# A nanobody against 5-hydroxyisourate hydrolase

The target, 5-hydroxyisourate hydrolase or a domain of it: MSTLSTHVLDAVSGNPATGMRVEVQSRSQTGADPQTVGSGTTNDDGRVAELVPEGLAPGDYRIVFATGEWFAAQGVTGFYPEVAITFTVDEERHYHVPVLLSPFAFSTYRGS

The starting nanobody: EVQLVESGGGLVQAGGSLRLSCVASGINSHLLALAWYRQPPGNERDWVATIWLDLTFYADSVKGRFTVSRDNAKNTLYLQMNSLEPEDTATYYCWDWDRGIWGQGTLVTVSS

Predicted starting complex, target first:
Amino acid sequence: MSTLSTHVLDAVSGNPATGMRVEVQSRSQTGADPQTVGSGTTNDDGRVAELVPEGLAPGDYRIVFATGEWFAAQGVTGFYPEVAITFTVDEERHYHVPVLLSPFAFSTYRGS
Amino acid sequence: EVQLVESGGGLVQAGGSLRLSCVASGINSHLLALAWYRQPPGNERDWVATIWLDLTFYADSVKGRFTVSRDNAKNTLYLQMNSLEPEDTATYYCWDWDRGIWGQGTLVTVSS
């Protein structure tokens, strides 16, 4: 079983994005609705260290960041009600899917 | 297992330059998102600069004077500090966003 973490960096301040809700959903192969397999809220370091405590089997997943409510809590108008990233788990390892977030742009990569 | 070790701090006159280094040891993967922070005496830790993949970001107070860079062959993050001012006096820390770890810090003192 694989593991998953994230961090969110606020590109404007250079600080961690604290208190952001994050959800992980599995993708169905055969038309069933996606299932939530894990969730968390970013801590003071902007991190969720273990998003899916039960682990991830091979397959496609979607990590969803509640960016709209986070922007609203900051008093900032942002373009993204949410940011959703679909990724593939195809070997047993730790996956890290971080986000660099601005009001009108974001970036991600596969980390370790 | 992974450790970050800063060096290059010291005493320098206002207007001078220093180059800080942060060497990662115990590494078995790439350094993708790294930052410099600083803690002035008696104050909170403040963000200085971030390198995220090939992008760089700077706090307003250091723009045009400081340059962050990375040498992946040496697993080293650098901070080139030019036109130093007494207000730059602080302990400088490196931070690995992916792994959530801090270095031990290196002291920079800028005399007037």

Residues are numbered sequentially along each chain, with no antibody numbering scheme. All structures and binding outcomes described here were computed, and none came from an assay.

The site spanned target strands carrying His7, Leu9, Gly14, Pro16, Arg47, His96 and Leu100, along with loop residues such as Asp45, Tyr109 and Ser112. The binder's CDR1 lay against Tyr109 and Ser112, while its CDR3 reached His7, Arg47 and His96. From CDR2, Trp52 covered a largely nonpolar patch formed by target Leu9, Pro98, Val99 and Leu100. Each design was made from the running best and compared with it.

## A33S

In the starting design, Ala33 of CDR1 packed against target Tyr109. A33S was predicted to strengthen binding, and it became the running best.

Ser33 kept that packing. Elsewhere, binder Trp52 gained contact with target His7 and binder Trp95 with target Arg47, while framework Tyr37 lost a hydrogen bond to the backbone of target Gly14. Serine adds a hydroxyl with little bulk, which may suit this partly polar spot.

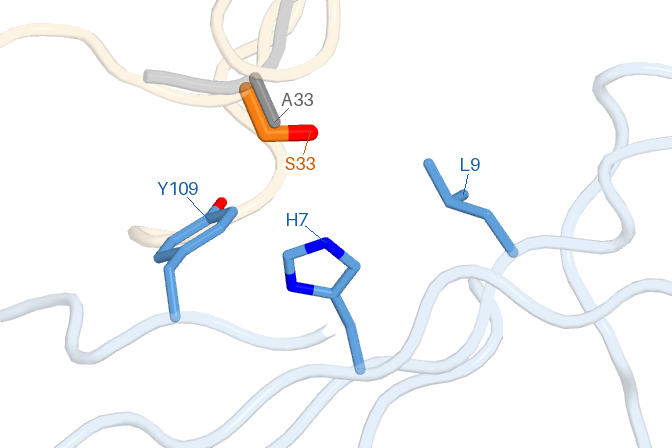
A33S near target His7, Leu9 and Tyr109, with the old side chain in gray, the new one in orange and target residues in blue. Dashes in these pictures mark polar contacts in a single prediction; some don't hold up in repeat predictions, and the text doesn't count them.

## S33N+W95F+R99T

Binder Ser33 rested on target Tyr109. In CDR3, Trp95 packed against target Asp45 and Arg47, and Arg99 grazed Arg47 and Ser112. Put simply, S33N+W95F+R99T made the modelled binder stick less tightly.

Asn33 added a hydrogen bond to target His7, but Phe95 found no steady partner and Thr99 only brushed Arg47. Binder Ser29 also lost its bond to target Ser112. The lost contacts may have outweighed the new one, though no swap could be singled out.

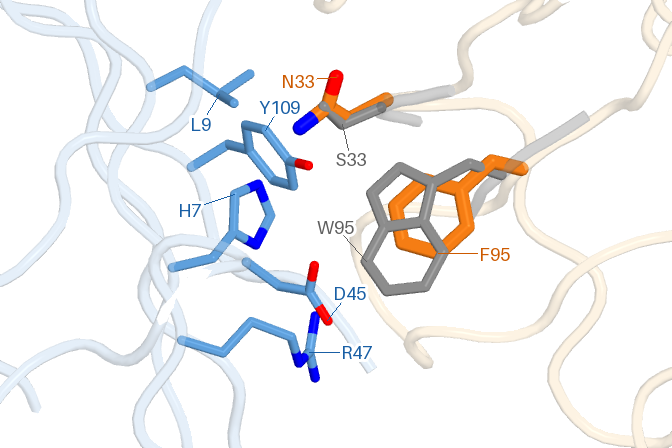
S33N and W95F with target His7, Leu9, Asp45, Arg47 and Tyr109.

## S33G

This swap removed the binder's Ser33 side chain, which lay against target Tyr109. Modelled in complex with the target, S33G appeared to be a weaker binder.

Gly33 made a backbone hydrogen bond to Tyr109 but no longer packed on it. Glycine probably left a gap and may also have loosened the loop.

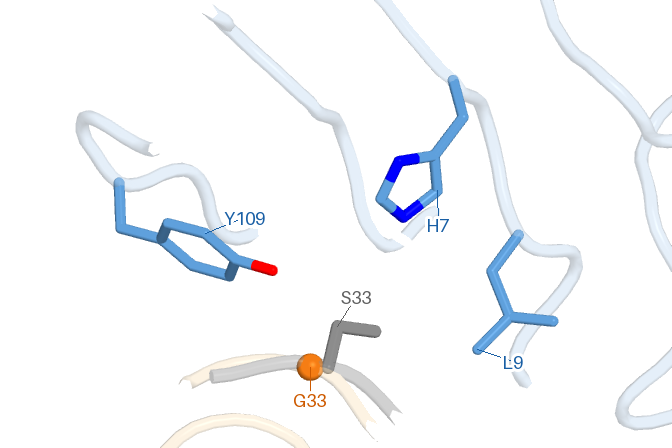
S33G with target His7, Leu9 and Tyr109.

## W97Y

Trp97 of CDR3 packed on target His7, Leu9 and Pro16, and its backbone hydrogen-bonded to His7 and Arg47. The predicted affinity of W97Y was higher than that of the running best, and the swap was carried forward.

Tyr97 preserved the packing and the bond to Arg47, though not the bond to His7. Binder Thr50 now hydrogen-bonded to the backbone of target Gly14, Asp98 to target His96, and Trp47 touched target Asn15. The smaller ring may have let neighbouring residues settle closer.

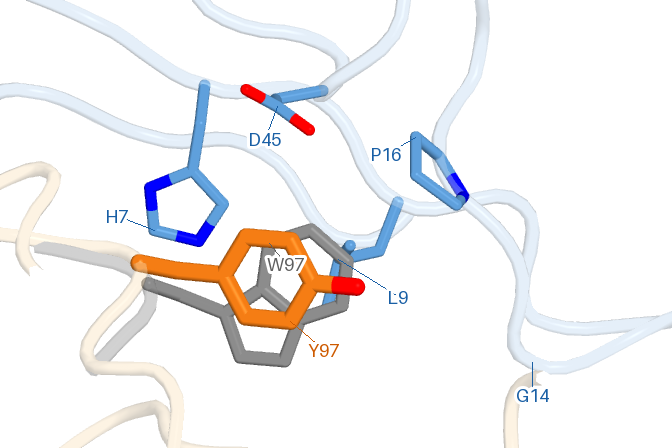
W97Y with target His7, Leu9, Gly14, Pro16 and Asp45.

## L32P+T50V+L53S

Binder Leu32 and Leu53 both packed on target Tyr109, while Thr50 bonded to the backbone of target Gly14. With L32P+T50V+L53S, the outcome for computed binding was a steep decline.

Pro32 still met Tyr109, but Ser53 made no steady contact and Val50 only skimmed target Leu9 and Gly14. Valine has threonine's shape without its hydroxyl, so it could not keep the bond. Binder Ser33 also lost a bond to target His7 that it had made in the running best, gaining one to Tyr109. Any of these changes could have contributed.

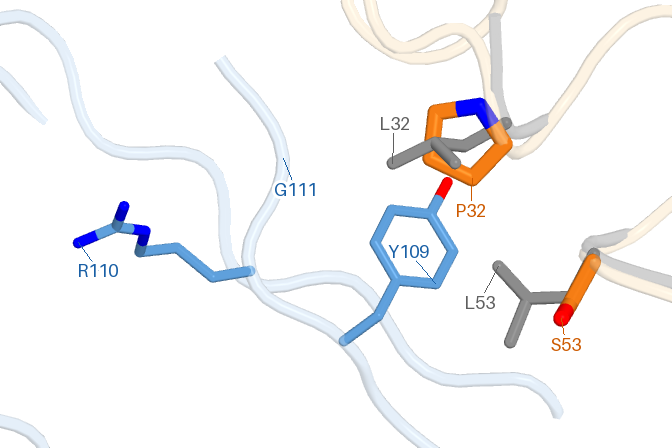
L32P and L53S with target Tyr109, Arg110 and Gly111.

## F57W

Phe57 of CDR2 lay against target Ala11, Gly14 and Leu100. The F57W variant showed better predicted binding and became the running best.

Trp57 retained those contacts, extended to target Ser13 and hydrogen-bonded to the backbone of Ala11. Indole offers a broader face than a phenyl ring and an NH donor, both of which plausibly suited this stretch of small residues. Binder Asp98 gained a backbone bond to target His96, and Arg99 bonded to target Ser112 as Ser29 let go of it. Binder Trp47 lost contact with target Gly14 and Asn15.

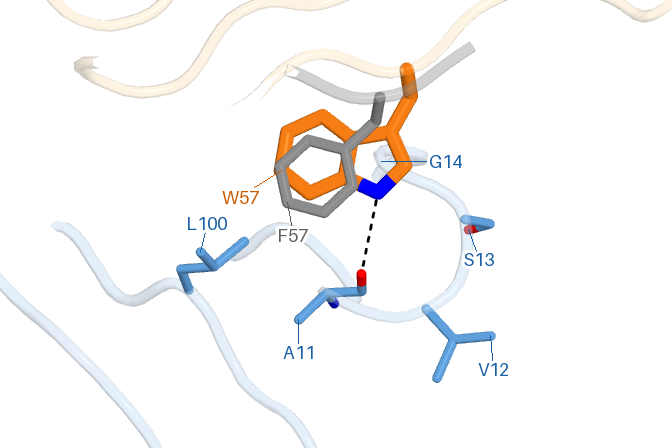
F57W with target Ala11, Val12, Ser13, Gly14 and Leu100.

## D98N

Asp98 of CDR3 packed on target His96 and Tyr109, hydrogen-bonded to Tyr109, and bonded through its backbone to Arg47 and His96. D98N was predicted to weaken binding greatly.

The variant could not be placed on the target with confidence. Asparagine is nearly the same size as aspartate, but it is neutral and replaces an acceptor oxygen with a donor. The carboxylate therefore seemed important among these polar and basic target residues.

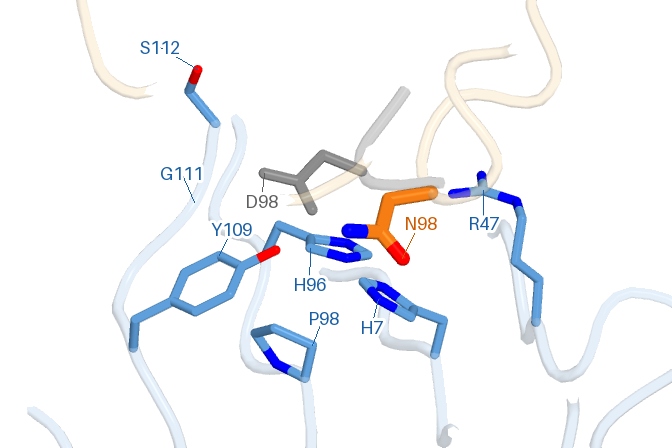
D98N laid onto the earlier design's pose, with target His7, Arg47, His96, Pro98, Tyr109, Gly111 and Ser112.

## L32F+W57A+D98T

Binder Leu32 touched target Tyr109, Trp57 covered target Ala11, Ser13, Gly14 and Leu100, and Asp98 engaged target Arg47, His96 and Tyr109. In short, L32F+W57A+D98T made the binder hold on far less tightly in the model.

No reliable pose emerged. Removing both the indole and the carboxylate was a likely cause, and the effect of Phe32 could not be separated.

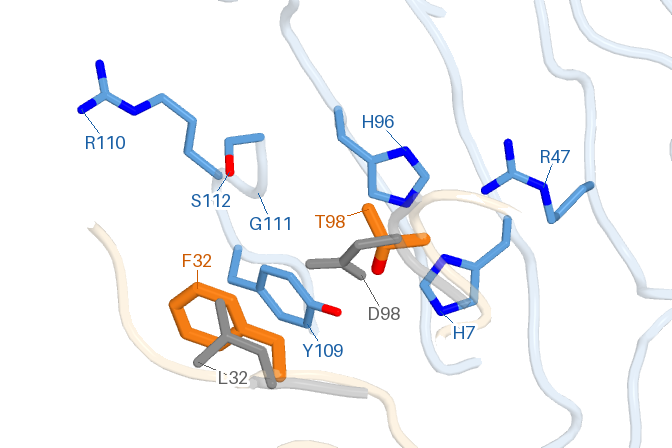
D98T and L32F laid onto the earlier design's pose, with target His7, Arg47, His96, Tyr109, Arg110, Gly111 and Ser112.

## N28D+S29N+L34N

Asn28, Ser29 and Leu34, all in CDR1, had no steady contact with the target in the running best. The modelled N28D+S29N+L34N variant appeared to be a stronger binder, and all three swaps were carried forward.

Asp28 hydrogen-bonded to target Ser112, Asn29 lightly touched target Arg110, Gly111 and Ser112, and Asn34 made no lasting contact. The new bond at the rim was a plausible contributor, but a change in loop shape could also have mattered.

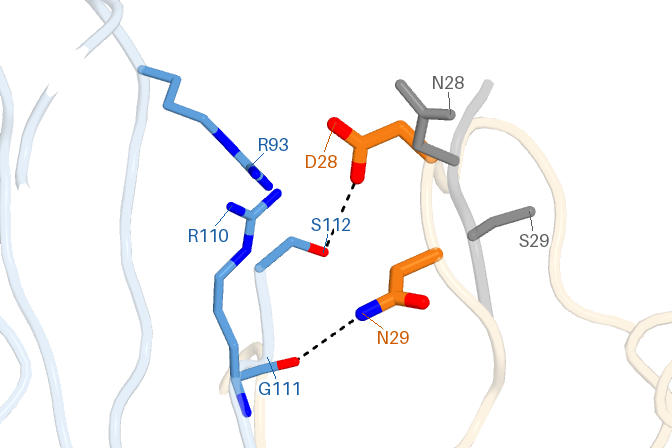
S29N and N28D with target Arg93, Arg110, Gly111 and Ser112.

## N29G+W57F+G100A

Binder Asn29 grazed the target's C-terminal residues, Trp57 bonded to the backbone of target Ala11, and Gly100 brushed target Arg47. The computed affinity of N29G+W57F+G100A was lower than that of the running best.

Gly29 had no steady contact, while Ala100 packed on Arg47. Phe57 gave up the Ala11 bond and the contact with target Ser13. Binder Trp95 lost its packing on Arg47, and Asp98 its backbone bond to target His96. The decline agreed with the earlier preference for Trp57, although the other swaps may have shared in it.

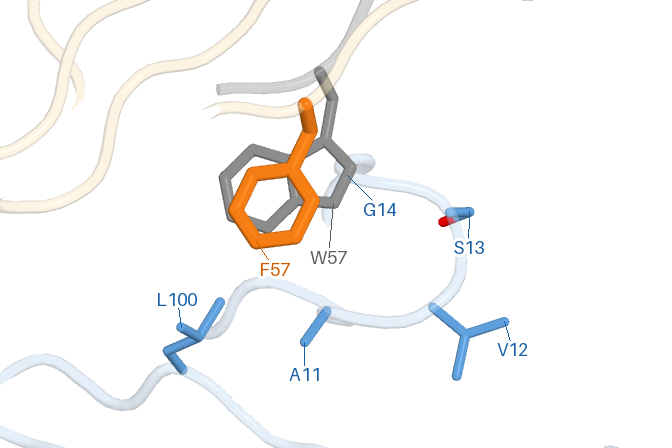
W57F with target Ala11, Val12, Ser13, Gly14 and Leu100.

## D28E+S33Q+D98E

Binder Asp28 bonded to target Ser112, Ser33 to target His7, and Asp98 to target Arg47, His96 and Tyr109. D28E+S33Q+D98E lengthened all three side chains, and the predicted result was a sharp fall in binding.

Glu28 traded Ser112 for a salt bridge with target Arg93. Gln33 bonded to His7 and His96 but left Tyr109, and Glu98 reached target Gly111 and Ser112 while losing the backbone bond to His96. Binder Trp52 lost its contact with His7 and its bond to target Ser107. The longer side chains may have displaced the core, so that new polar contacts and a retained charge were not enough.

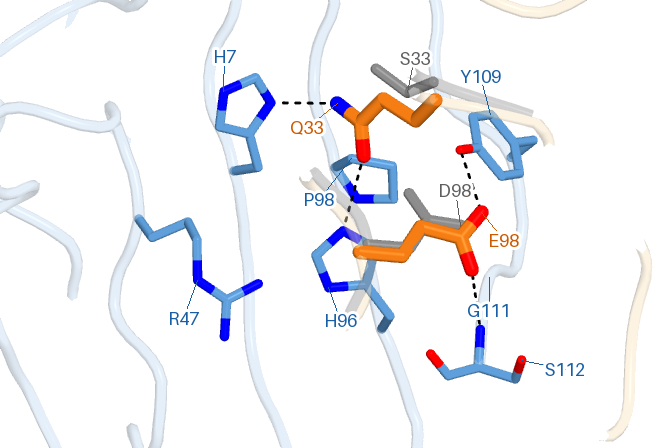
D98E and S33Q with target His7, Arg47, His96, Pro98, Tyr109, Gly111 and Ser112.

## N29S+L53F+L55Y

Binder Asn29 skimmed the target's C-terminus, Leu53 packed on target Tyr109, and Leu55 just reached target Leu100. N29S+L53F+L55Y showed poorer binding in the prediction.

Ser29 bonded to target Ser112, and the new rings touched the same partners as the leucines had. However, binder Trp52 lost its bond to target Ser107, and Tyr97 its packing on target Pro16. Extra bulk in CDR2 may have shifted the fit without adding useful contact.

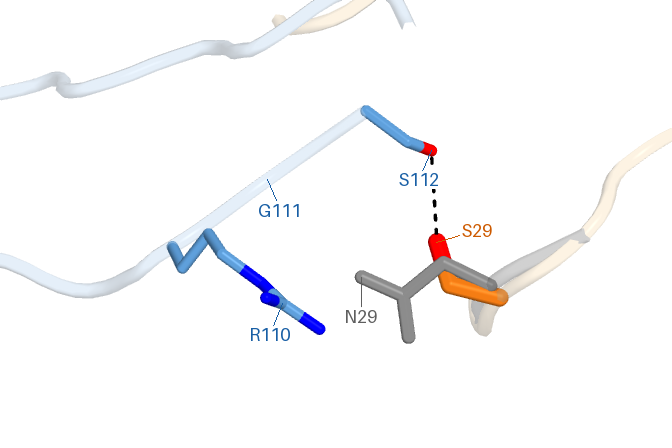
N29S with target Arg110, Gly111 and Ser112.

## D98N, revisited

D98N was now made alongside the three retained CDR1 swaps, with binder Asp98 still engaging target Arg47, His96 and Tyr109. It was predicted to leave binding far weaker.

Again the complex had no dependable pose. The revised CDR1 apparently could not compensate for the missing carboxylate.

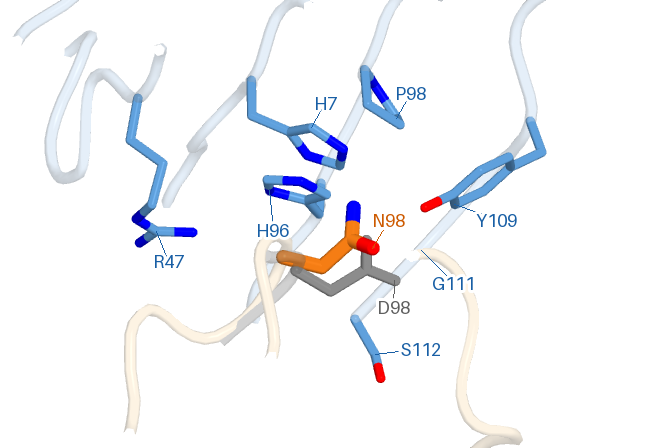
D98N laid onto the earlier design's pose, with target His7, Arg47, His96, Pro98, Tyr109, Gly111 and Ser112.

## T50Q

Thr50 of CDR2 packed against target Gly14 and hydrogen-bonded to its backbone. Put plainly, T50Q made the predicted grip on the target much looser.

The variant found no convincing placement. Glutamine can form hydrogen bonds, but its polar group sits farther out. So close to the target backbone, there was probably room only for a short side chain.

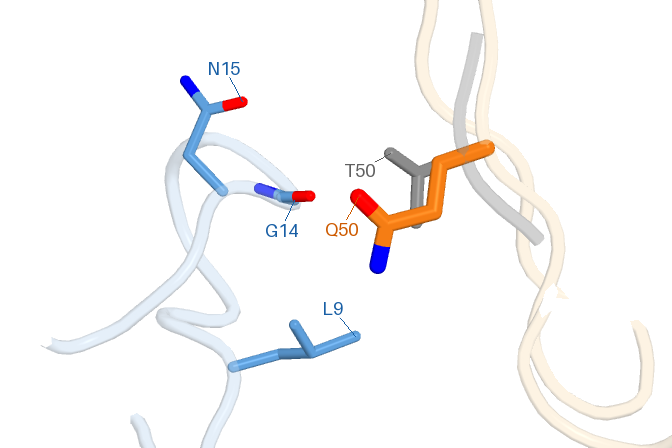
T50Q laid onto the earlier design's pose, with target Leu9, Gly14 and Asn15.

## L55I

Leu55 of CDR2 made only glancing contact with target Leu100. Modelled with the target, L55I seemed little different as a binder, and the running best kept Leu55.

Ile55 touched Leu100 just as lightly, while binder Thr50 lost its packing on target Gly14. This peripheral position seemed indifferent to the branching of a similarly sized aliphatic group.

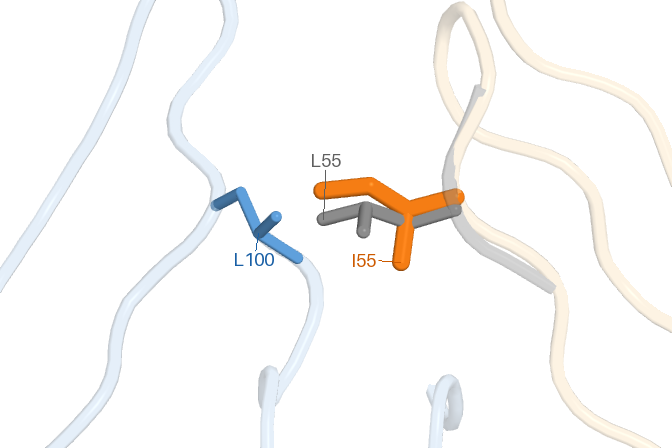
L55I with target Leu100.

## N29G

Binder Asn29 brushed target Arg110, Gly111 and Ser112. The predicted affinity of N29G was about the same as that of the running best, and the swap was not retained.

Gly29 grazed only Ser112, to which binder Asp28 added a backbone bond. The Asn29 side chain thus seemed dispensable, pointing to W57F, G100A or both as the source of the decline in N29G+W57F+G100A.

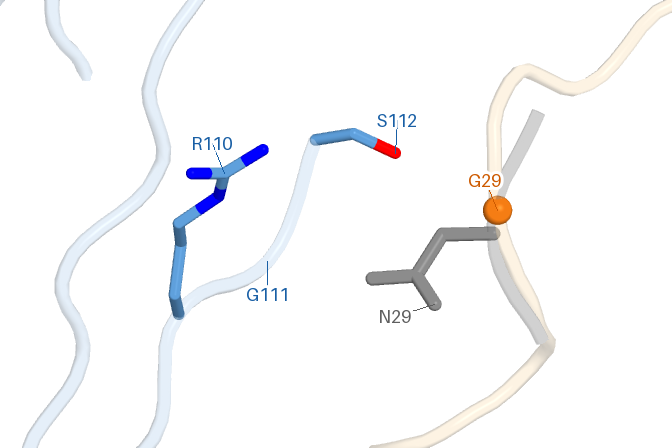
N29G with target Arg110, Gly111 and Ser112.

## S33H+W57F+G100A

Binder Ser33 met target His7 and Tyr109, Trp57 lay over the target's Ala11 loop and Leu100, and Gly100 just reached target Arg47. For S33H+W57F+G100A, the computed outcome was a large loss of binding.

His33 kept the bond to His7 and packed on His7, Leu9 and Tyr109 of the target, while Ala100 packed on Arg47. Yet Phe57 had no steady contact, and binder Thr50 lost its hold on target Gly14. Since W57F and G100A had cost less when paired with N29G, the bulky histidine may have pushed CDR2 away.

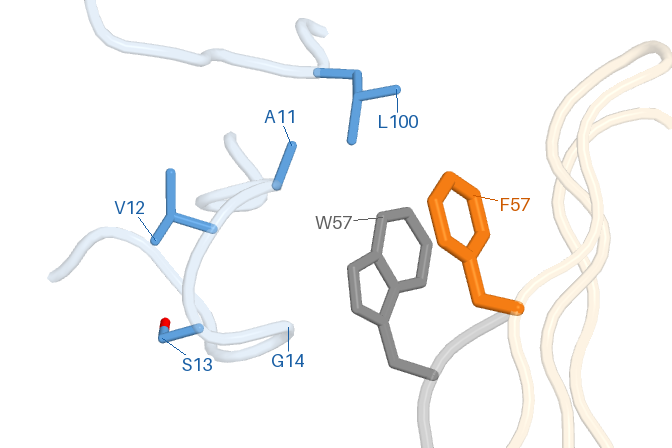
W57F with target Ala11, Val12, Ser13, Gly14 and Leu100.

## W95Y

Binder Trp95 packed on target Asp45 and Arg47. W95Y showed essentially unchanged predicted binding, and the running best kept Trp95.

Tyr95 lost Arg47 but both packed on Asp45 and hydrogen-bonded to it, perhaps an even trade. Phenylalanine, which has no donor, had made no steady contact here in an earlier combination.

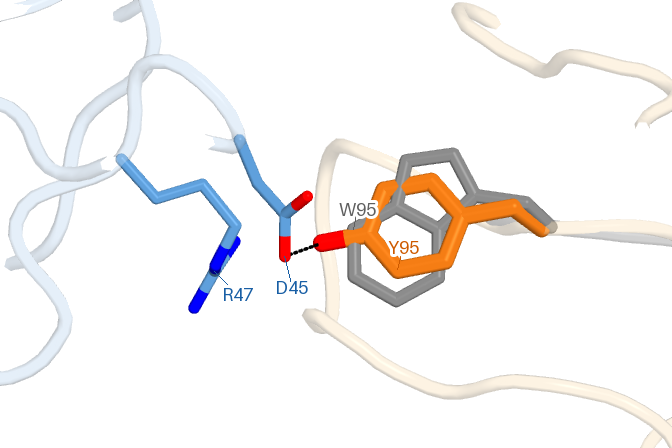
W95Y with target Asp45 and Arg47.

## L32T+T50I+L53F

Binder Leu32 and Leu53 lay against target Tyr109, and Thr50 bonded to the backbone of target Gly14. L32T+T50I+L53F was expected, from its model, to bind far more weakly.

Thr32 stayed on Tyr109, but Phe53 lost steady contact. Ile50 packed on target Leu9 and Gly14 without the hydrogen bond. Binder Ser33 and Trp57 also lost their bonds to target His7 and Ala11, respectively. As with the other replacements at position 50, the short hydroxyl side chain was missing, though it could not take sole blame here.

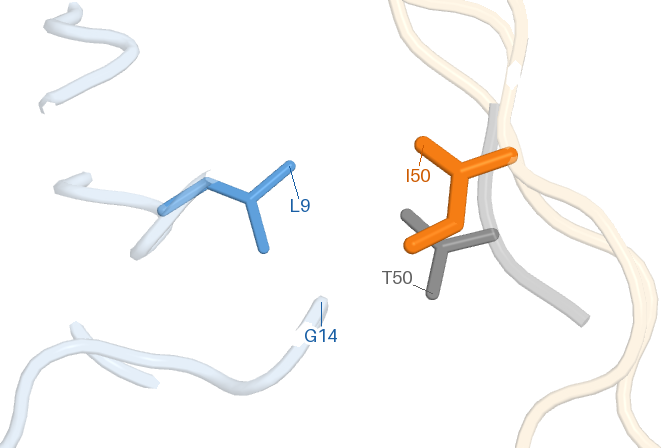
T50I with target Leu9 and Gly14.

## What the target wants from a binder

The best design overall carried N28D+S29N+A33S+L34N+F57W+W97Y. It was predicted to bind far better than the starting nanobody, with a confidently modelled interface.

Its sequence: EVQLVESGGGLVQAGGSLRLSCVASGIDNHLLSNAWYRQPPGNERDWVATIWLDLTWYADSVKGRFTVSRDNAKNTLYLQMNSLEPEDTATYYCWDYDRGIWGQGTLVTVSS

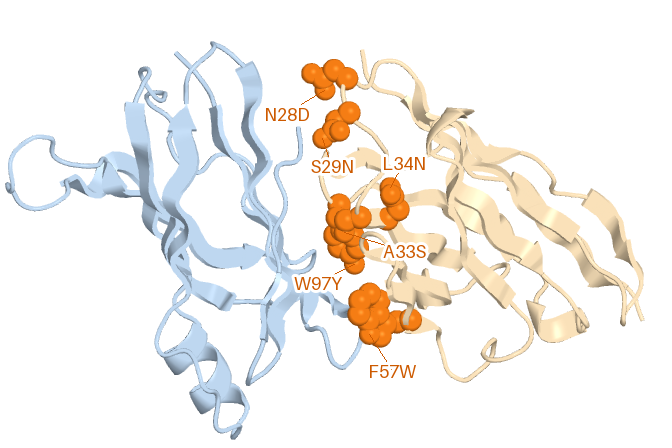
The final complex, with the target in pale blue, the binder in pale orange and side chains that differ from the start as orange spheres.

The predictions favored an aromatic core on the binder. Tyr97 did better than tryptophan against target His7, Leu9 and Pro16, and Trp57 did better than phenylalanine at the Ala11 loop, where it could donate a hydrogen bond. Trp52 covered the patch around target Leu9 and Leu100 but was never varied. Leu32 and Leu53 packed on target Tyr109, and were replaced only in combinations, all of which fared worse.

Around that core, the predictions favored short polar side chains: Asp98 by target Arg47, His96 and Tyr109, Thr50 at the Gly14 backbone, and Ser33 between His7 and Tyr109. At the rim, Asp28 and Arg99 bonded to target Ser112, though neither was tested alone. There was some freedom at binder positions 29, 55 and 95, which tolerated glycine, isoleucine and tyrosine, respectively.

The clearest things to avoid, by these predictions, were neutralizing Asp98, lengthening Thr50 and stripping position 33 to glycine. Designs with larger residues at position 33 also fared worse, even when those residues made new contacts, so a swap was best judged by what the whole interface retained.